A nanobody against an ASCH domain-containing protein

The target, an ASCH domain-containing protein from Alphaproteobacteria: MTDPVSSPPSGWESFDRFSFGDSPALADELLGLVIRGIKTGTCWAACDGQQTHIGKLSVVCDGRDQPRVITRTVALEKRRYCDVDEVFAAKEGEGDRSLAYWRGEHERYFRRLNQFSETMELWCEEFAVVFVFPHTH

The starting binder, a nanobody: EVQLVESGGGLVQPGGSLRLSCVGSGRLRSNFVMGWYRQAPGQEPEFLARITGLGITNYADSVKGRFTISRDLAKSTVYLQMDYLKPEDTAVYYCNAHGGRSSGDAWGQGTQVTVSS

Modelled complex:
């Protein structure tokens, strides 16, 4: 006897969709971290706008744009770049999960966008996986 | 990958107008933040304008009132309308897309704008 696969939340086809990262390979890598529970956070420059709210359901896609998980935003707050701590950095799940790695990667990213300052504000999101799509062939 | 291709650059007289286009393809999503930047030789890149997936715009003070960003989601295209051009607007203009929440970004190869009599 096998456990049935649960159904995705009703209406999921109309949820906002996104992928992590800027390439198919990185999208697959970061999605893997999400599925394994290692990545439970993400952040972006506050000047780009609030892009979620607590309770919002979103579809996360793989590097081939196929829906793979549904997440719920469980926390959202503004923090300055300089105020991000090792706890949140670990939730982003990237690299060795250290604050030092987080700061190096995010400074490089924000400088590339001409957004960086030590006091720039970030939206810092934490999310939970609420559904994993079954793998199809 | 997201791929961005700018067009519409060229030579224009002071006081003239140009409209730049940036056509996106690949993994570009409608909720990406799209933007325009420019870089003159020997200078750091300068942010000009951005537009969110919901259509909210933001402009650098140096171009506010003269430049207008817009997008056509159906064509995956973002535009920069540049009016009242000045010689100091001479630069290579780059389109950018970034996911914000998704933390990825992509850049076009740029299009040259030269404002000269």
């Amino acid at each position: 006897m096998t456990d049935p696969v649960s159904s995705p939340p009703s209406g999921w086809e109309s949820f906002d969709r996104f992928s992590f990262g800027d390439s198919p390979a990185l999208a697959d890598e970061l999605l893997g971290l999400v599925i394994r529970g290692i990545k439970t956070g993400t952040c972006w420059a506050a000047c780009d706008g609030q892009q979620t709210h607590i309770g919002k359901l979103s579809v996360v896609c793989d590097g081939r744009d196929q829906p793979r998980v549904i997440t719920r935003t469980v926390a959202l707050e503004k923090r300055r770049y300089c105020d991000v701590d090792e706890v949140f950095a670990a939730k982003e799940g990237e690299g060795d999960r250290s604050l030092a790695y987080w700061r190096g990667e995010h400074e490089r990213y924000f400088r590339r966008l001409n957004q960086f300052s030590e006091t720039m504000e970030l939206w810092c999101e934490e999310f939970a996986v609420v559904f994993v799509f079954p793998h199809t062939h | 990958e997201v791929q961005l291709v700018e067009s519409g650059g060229g030579l224009v007289q002071p006081g003239g107008s140009l409209r730049l286009s940036c056509v996106g393809s690949g993994r570009l999503r409608s909720n990406f933040v799209m933007g325009w930047y420019r870089q003159a030789p020997g200078q750091e890149p300068e942010f000009l304008a951005r537009i969110t997936g919901l259509g909210i715009t933001n402009y650098a003070d140096s171009v506010k009132g003269r430049f207008t960003i817009s997008r056509d989601l159906a064509k995956s295209t973002v535009y920069l309308q540049m009016d009242y051009l000045k010689p100091e607007d001479t630069a290579v203009y780059y389109c950018n897309a970034h996911g914000g929440r998704s933390s990825g970004d992509a850049w076009g190869q740029g299009t040259q704008v030269t404002v000269s009599s």

The site combined exposed hydrophobic residues (Phe18, Trp44, Tyr109, Leu113) with acidic ones (Asp22, Asp48, Asp65, Glu125). The binder's CDR3 reached across it, placing Arg101 against target Phe18 and Trp44. Two CDR1 arginines paired with target Asp65, while the framework covered target Leu113 and Asn114. Numbering is sequential along each chain, not by an antibody scheme.

Nothing was measured in the laboratory: the structures were predicted, and each effect was judged from the modelled interface. Each step mutated the best design so far, called the template.

The first step, p.Asp105Tyr, was predicted to be neutral. This CDR3 aspartate had formed a salt bridge with target Arg112 but lay near the like-charged Asp22. Tyrosine packed against both and hydrogen-bonded to Arg112, so lost attraction and relieved repulsion may have balanced. The template kept Asp105.

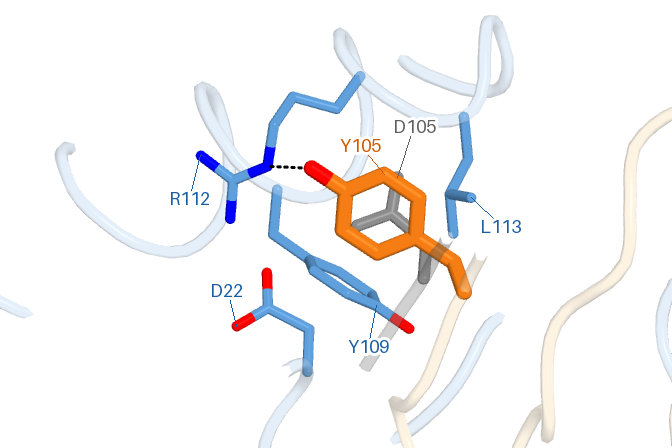
The p.Asp105Tyr site, with the old side chain in gray, the new one in orange, and target Asp22, Tyr109, Arg112 and Leu113 in blue. Throughout, dashed lines are the polar contacts of just the one model drawn; some don't hold up in repeat predictions, and the text doesn't count them.

In CDR3, p.His98Tyr + p.Arg101Gln + p.Ser102Trp was predicted to weaken binding greatly and was discarded. His98 had hydrogen-bonded to target Asp48, Arg101 had paired with target Glu125, and Ser102 had bonded to the target backbone at Ser19 and Gly21. The variant could not be placed reliably, leaving its contacts and the responsible mutation unknown.

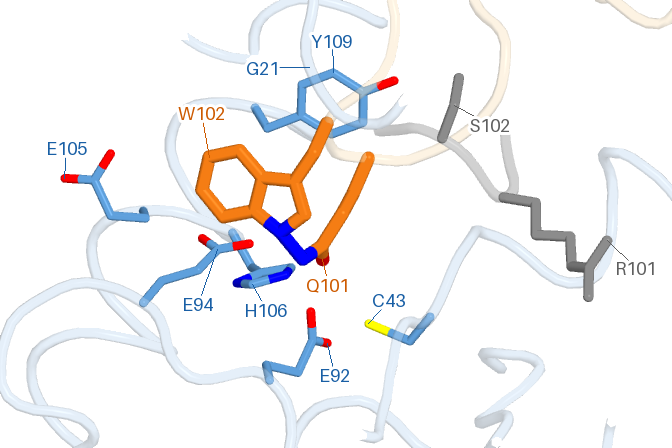
The mutations p.Arg101Gln + p.Ser102Trp, laid onto the template's pose, near target Gly21, Cys43, His106 and Tyr109.

The CDR3 mutation p.Gly99Asp was predicted to improve binding and entered the template. Glycine had only grazed target Gln51, and aspartate only grazed target Phe18 and Tyr109. Elsewhere, binder Arg29 and Arg50 gained hydrogen bonds to the target backbone, while Arg101 and Ser102 lost hydrogen bonding. Direct contacts did not explain the gain; an effect on loop shape was possible.

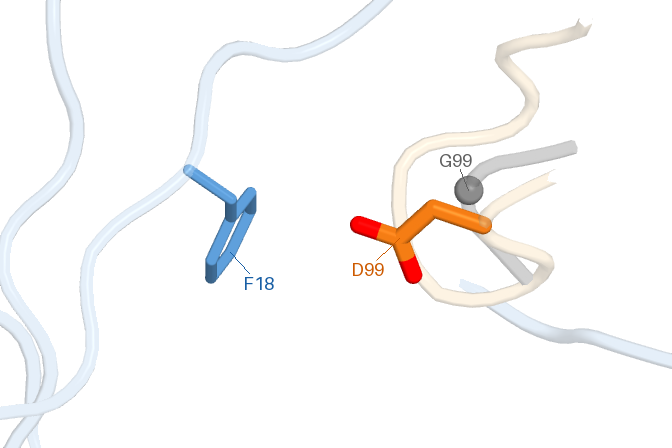
The p.Gly99Asp site beside target Phe18.

In the same loop, p.Gly100Pro + p.Ser102Gly + p.Gly104Tyr scored above the template and replaced it. Where Gly100 had made little contact, proline packed against target Trp44, Asp48 and Gln51. Gly102 preserved the backbone hydrogen bond to target Gly21, and Tyr104 exchanged a backbone bond to target Tyr109 for packing against Asp22. Proline may have filled space and stiffened the loop, but this step could not apportion the credit.

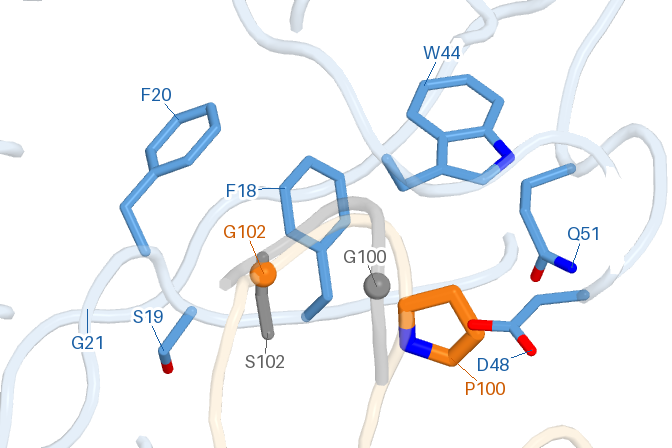
The mutations p.Gly100Pro + p.Ser102Gly among target Phe18, Gly21, Trp44, Asp48 and Gln51.

The pair p.Val33Ala + p.His98Tyr scored level with the template and was not kept. In CDR1, alanine gave up most of valine's contact with target Asp48. In CDR3, tyrosine retained histidine's interactions with target Asp48 and Leu113 and added a hydrogen bond to Gln115. The two effects may have been small, or may have cancelled.

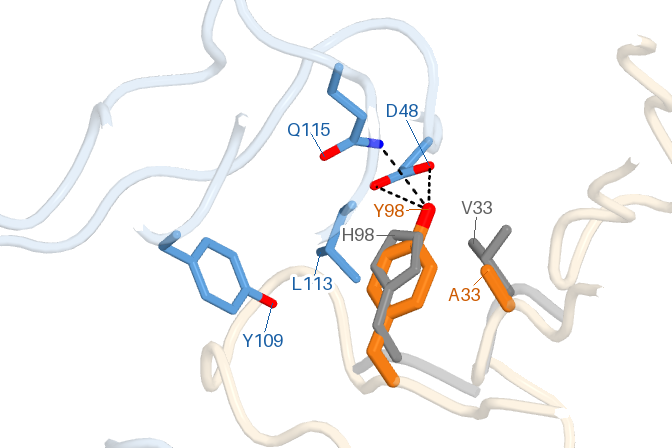
The mutations p.Val33Ala + p.His98Tyr with target Asp48, Tyr109, Leu113 and Gln115.

Tried alone, p.Arg101Leu was computed to be unfavorable, and arginine stayed. Leucine still lay against target Phe18, Trp44 and Gln51, but the salt bridge to Glu125 and the hydrogen bonds to Ser58 and Thr42 disappeared. A purely hydrophobic side chain apparently suited this partly polar pocket poorly.

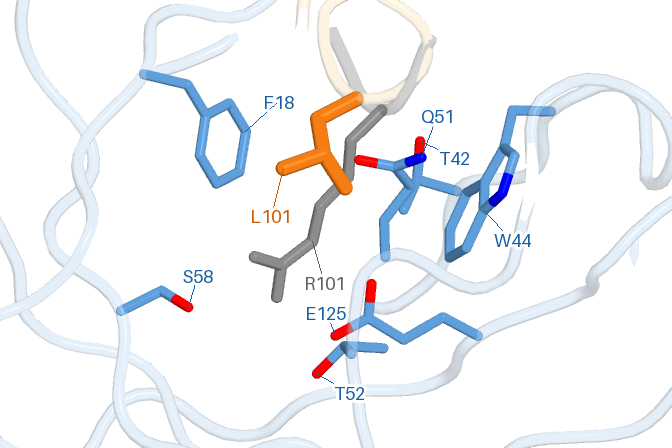
The p.Arg101Leu site with target Phe18, Trp44, Gln51, Ser58 and Glu125.

The mutation p.Pro100Asn was predicted to impair binding and was set aside. Asparagine hydrogen-bonded to target Gln51 but lost proline's packing against Trp44 and Asp48. The backbone bond between binder Gly102 and target Gly21 also went, suggesting that the proline ring both supplied contact and positioned its neighbors.

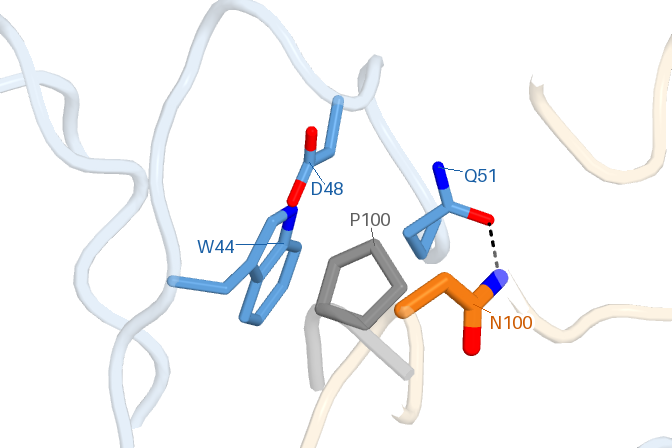
The p.Pro100Asn site against target Trp44, Asp48 and Gln51.

With p.Arg50Gln + p.Asp99Gly, the design scored far below the template, which was retained. In CDR2, Arg50 had hydrogen-bonded to the backbone of target Leu113, whereas glutamine bonded to that of Cys47. Gly99 made no lasting contact. The binder shifted, and its Pro100 came away from target Trp44. Removing Asp99 undid an earlier gain and probably contributed, although the share of each mutation was unresolved.

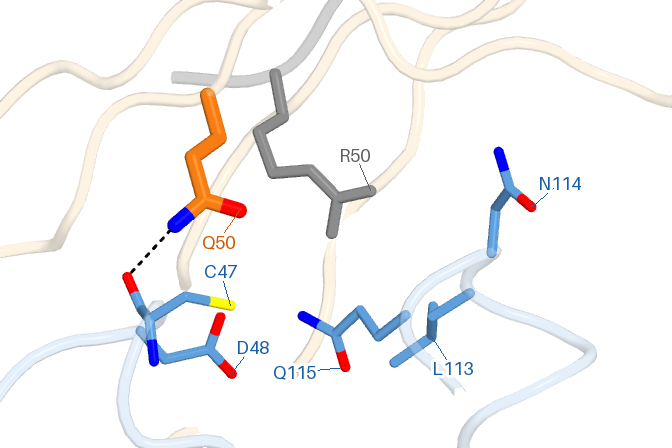
The p.Arg50Gln site with target Cys47, Asp48, Leu113, Asn114 and Gln115.

The combination p.Val33Ala + p.Ser103Gly was predicted to strengthen binding and became the template. Both mutations reduced direct packing, Ala33 against target Asp48 and Gly103, in CDR3, against target Tyr109. However, binder Thr52 in CDR2 gained packing and a hydrogen bond with target Cys47, and framework Tyr37 moved its hydrogen bond from the backbone of target Leu113 to that of Arg112. Smaller residues may have let the surfaces settle differently, but neither mutation was tested alone.

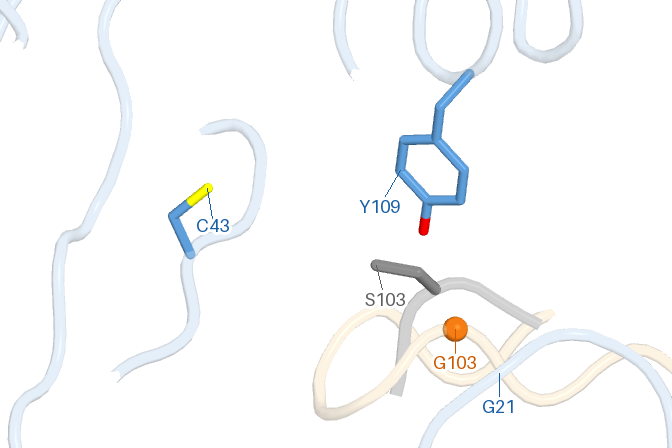
The p.Ser103Gly site near target Gly21, Cys43 and Tyr109.

The next step, p.Arg101Asn, was predicted to be neutral, leaving arginine in the template. Asparagine kept contact with target Phe18 and Gln51 but lost Trp44, Ser58 and Glu125, while binder His98 regained a hydrogen bond to target Asp48. The salt bridge was therefore dispensable here. Polarity may explain why asparagine fared better than leucine, though their templates differed.

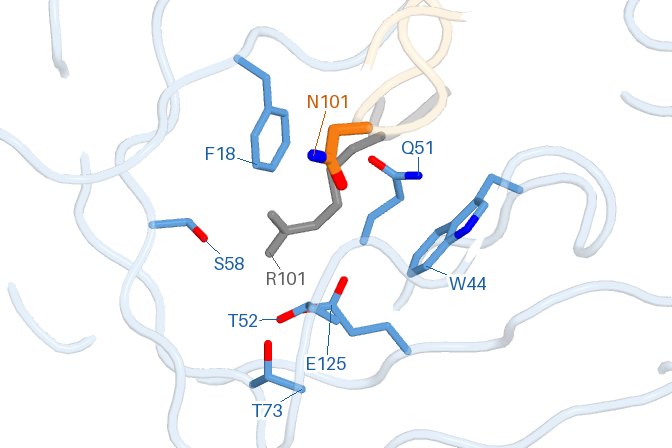
The p.Arg101Asn site with target Phe18, Trp44, Gln51, Ser58 and Glu125.

Together, p.Gly103Ser + p.Tyr104Phe were predicted to be deleterious and were dropped. Serine restored packing against target Tyr109. Phenylalanine rested on target Gly21 and Asp22, but without the backbone hydrogen bond that Tyr104 had made to Gly21. Binder Thr52 and Tyr37 lost their recently acquired bonds, consistent with Gly103 supporting that arrangement, although the change at 104 could also have mattered.

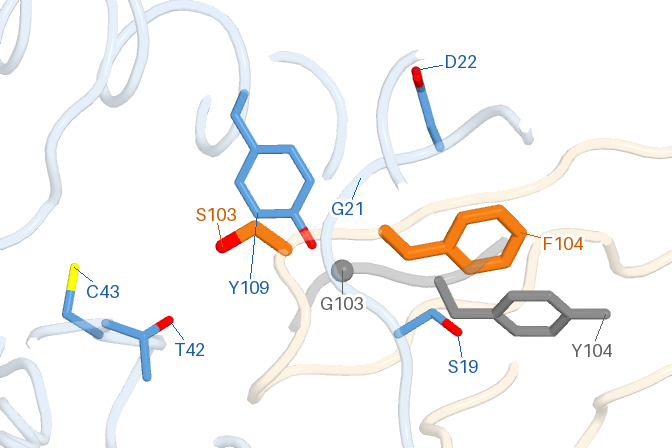
The mutations p.Gly103Ser + p.Tyr104Phe beside target Ser19, Gly21, Asp22 and Tyr109.

The variant p.Asp99Ser + p.Arg101Gln scored below the template and was not adopted. Serine, like aspartate, hardly met the target. Glutamine preserved much of arginine's packing and replaced the salt bridge to target Glu125 with a hydrogen bond. The binder shifted, as it had when Asp99 was last removed, hinting at a structural role for that residue, though both steps carried a second mutation.

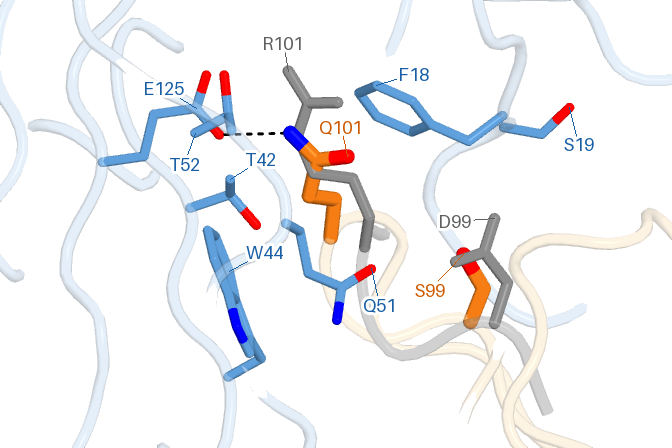
The mutations p.Asp99Ser + p.Arg101Gln with target Phe18, Thr42, Trp44, Gln51 and Glu125.

The single mutation p.Gly102Ile was computed to be strongly unfavorable, and glycine stayed. Isoleucine kept the backbone bond to target Gly21 and added packing against Phe18, so local contacts did not explain the loss. Farther away, binder Glu1 and Arg27 lost bonds to target Asp65. A bulky, branched residue may have strained a turn that had accommodated serine and glycine.

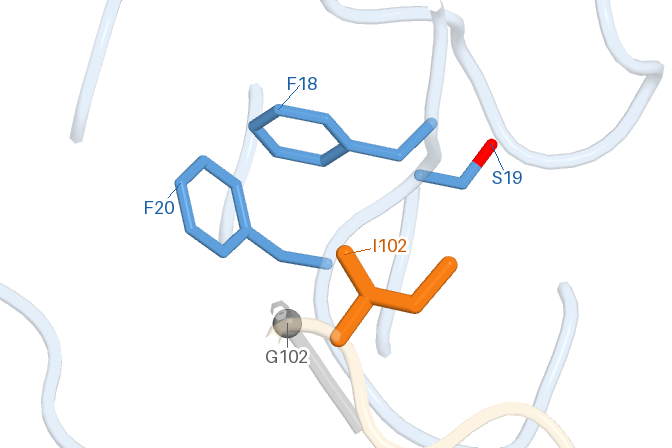
The p.Gly102Ile site beside target Phe18, Ser19 and Phe20.

The CDR1 charge reversal p.Arg29Glu scored about the same as the template and was not carried forward. Arginine had hydrogen-bonded to the backbone of target Arg17, whereas glutamate found no stable partner. That bond appeared to contribute little.

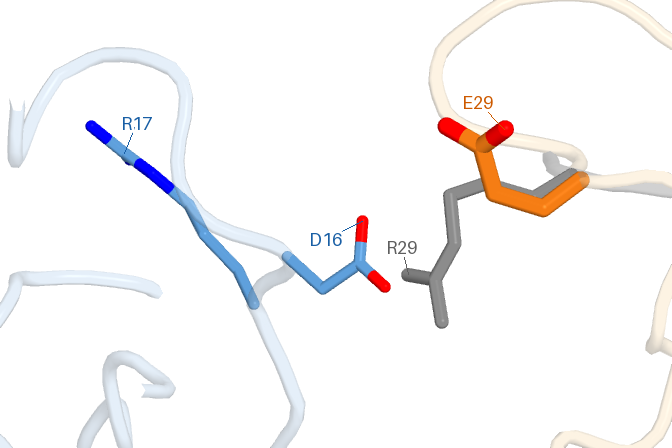
The p.Arg29Glu site near target Asp16 and Arg17.

The set p.Leu54Val + p.Pro100Leu + p.Arg101Ala was predicted to impair binding severely and was rejected. In CDR2, valine lost leucine's packing against target Asp48 and Gly49. Leu100 no longer lay against target Trp44, and Ala101 retained only target Phe18 among arginine's partners. Uncovering Trp44 was a plausible cause, but the three effects could not be separated.

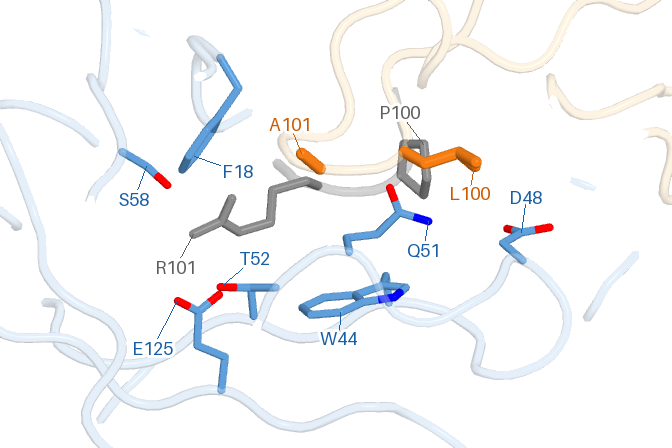
The mutations p.Pro100Leu + p.Arg101Ala with target Phe18, Trp44, Asp48, Gln51 and Glu125.

The best design carried p.Val33Ala + p.Gly99Asp + p.Gly100Pro + p.Ser102Gly + p.Ser103Gly + p.Gly104Tyr. It scored far above the starting nanobody, and its interface was predicted with confidence.

Its sequence: EVQLVESGGGLVQPGGSLRLSCVGSGRLRSNFAMGWYRQAPGQEPEFLARITGLGITNYADSVKGRFTISRDLAKSTVYLQMDYLKPEDTAVYYCNAHDPRGGYDAWGQGTQVTVSS

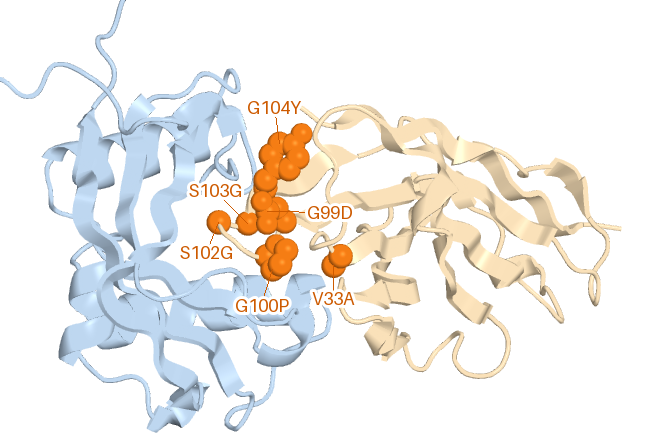
The final complex, with the target in pale blue, the binder in pale orange, and side chains that differ from the start as orange spheres.

Against this target, the predictions favored an interface carried by a compact CDR3. They preferred aspartate at binder position 99, despite its scant contact, and proline at 100, against target Trp44, Asp48 and Gln51. Position 101 suited a polar side chain, either arginine reaching target Glu125 or the shorter asparagine. Glycines at 102 and 103 and tyrosine at 104, all gained in combinations, accompanied backbone pairing with target Gly21. Around this core, CDR2 Thr52, Leu54 and Ile56 covered target Cys47 to Gly49, and binder Arg27 paired with target Asp65, while positions 29 and 105 tolerated the substitutions tried. The predictions argued against bulk at 102, leucine at 101, replacements of Pro100 that gave up target Trp44, and combinations that removed Asp99.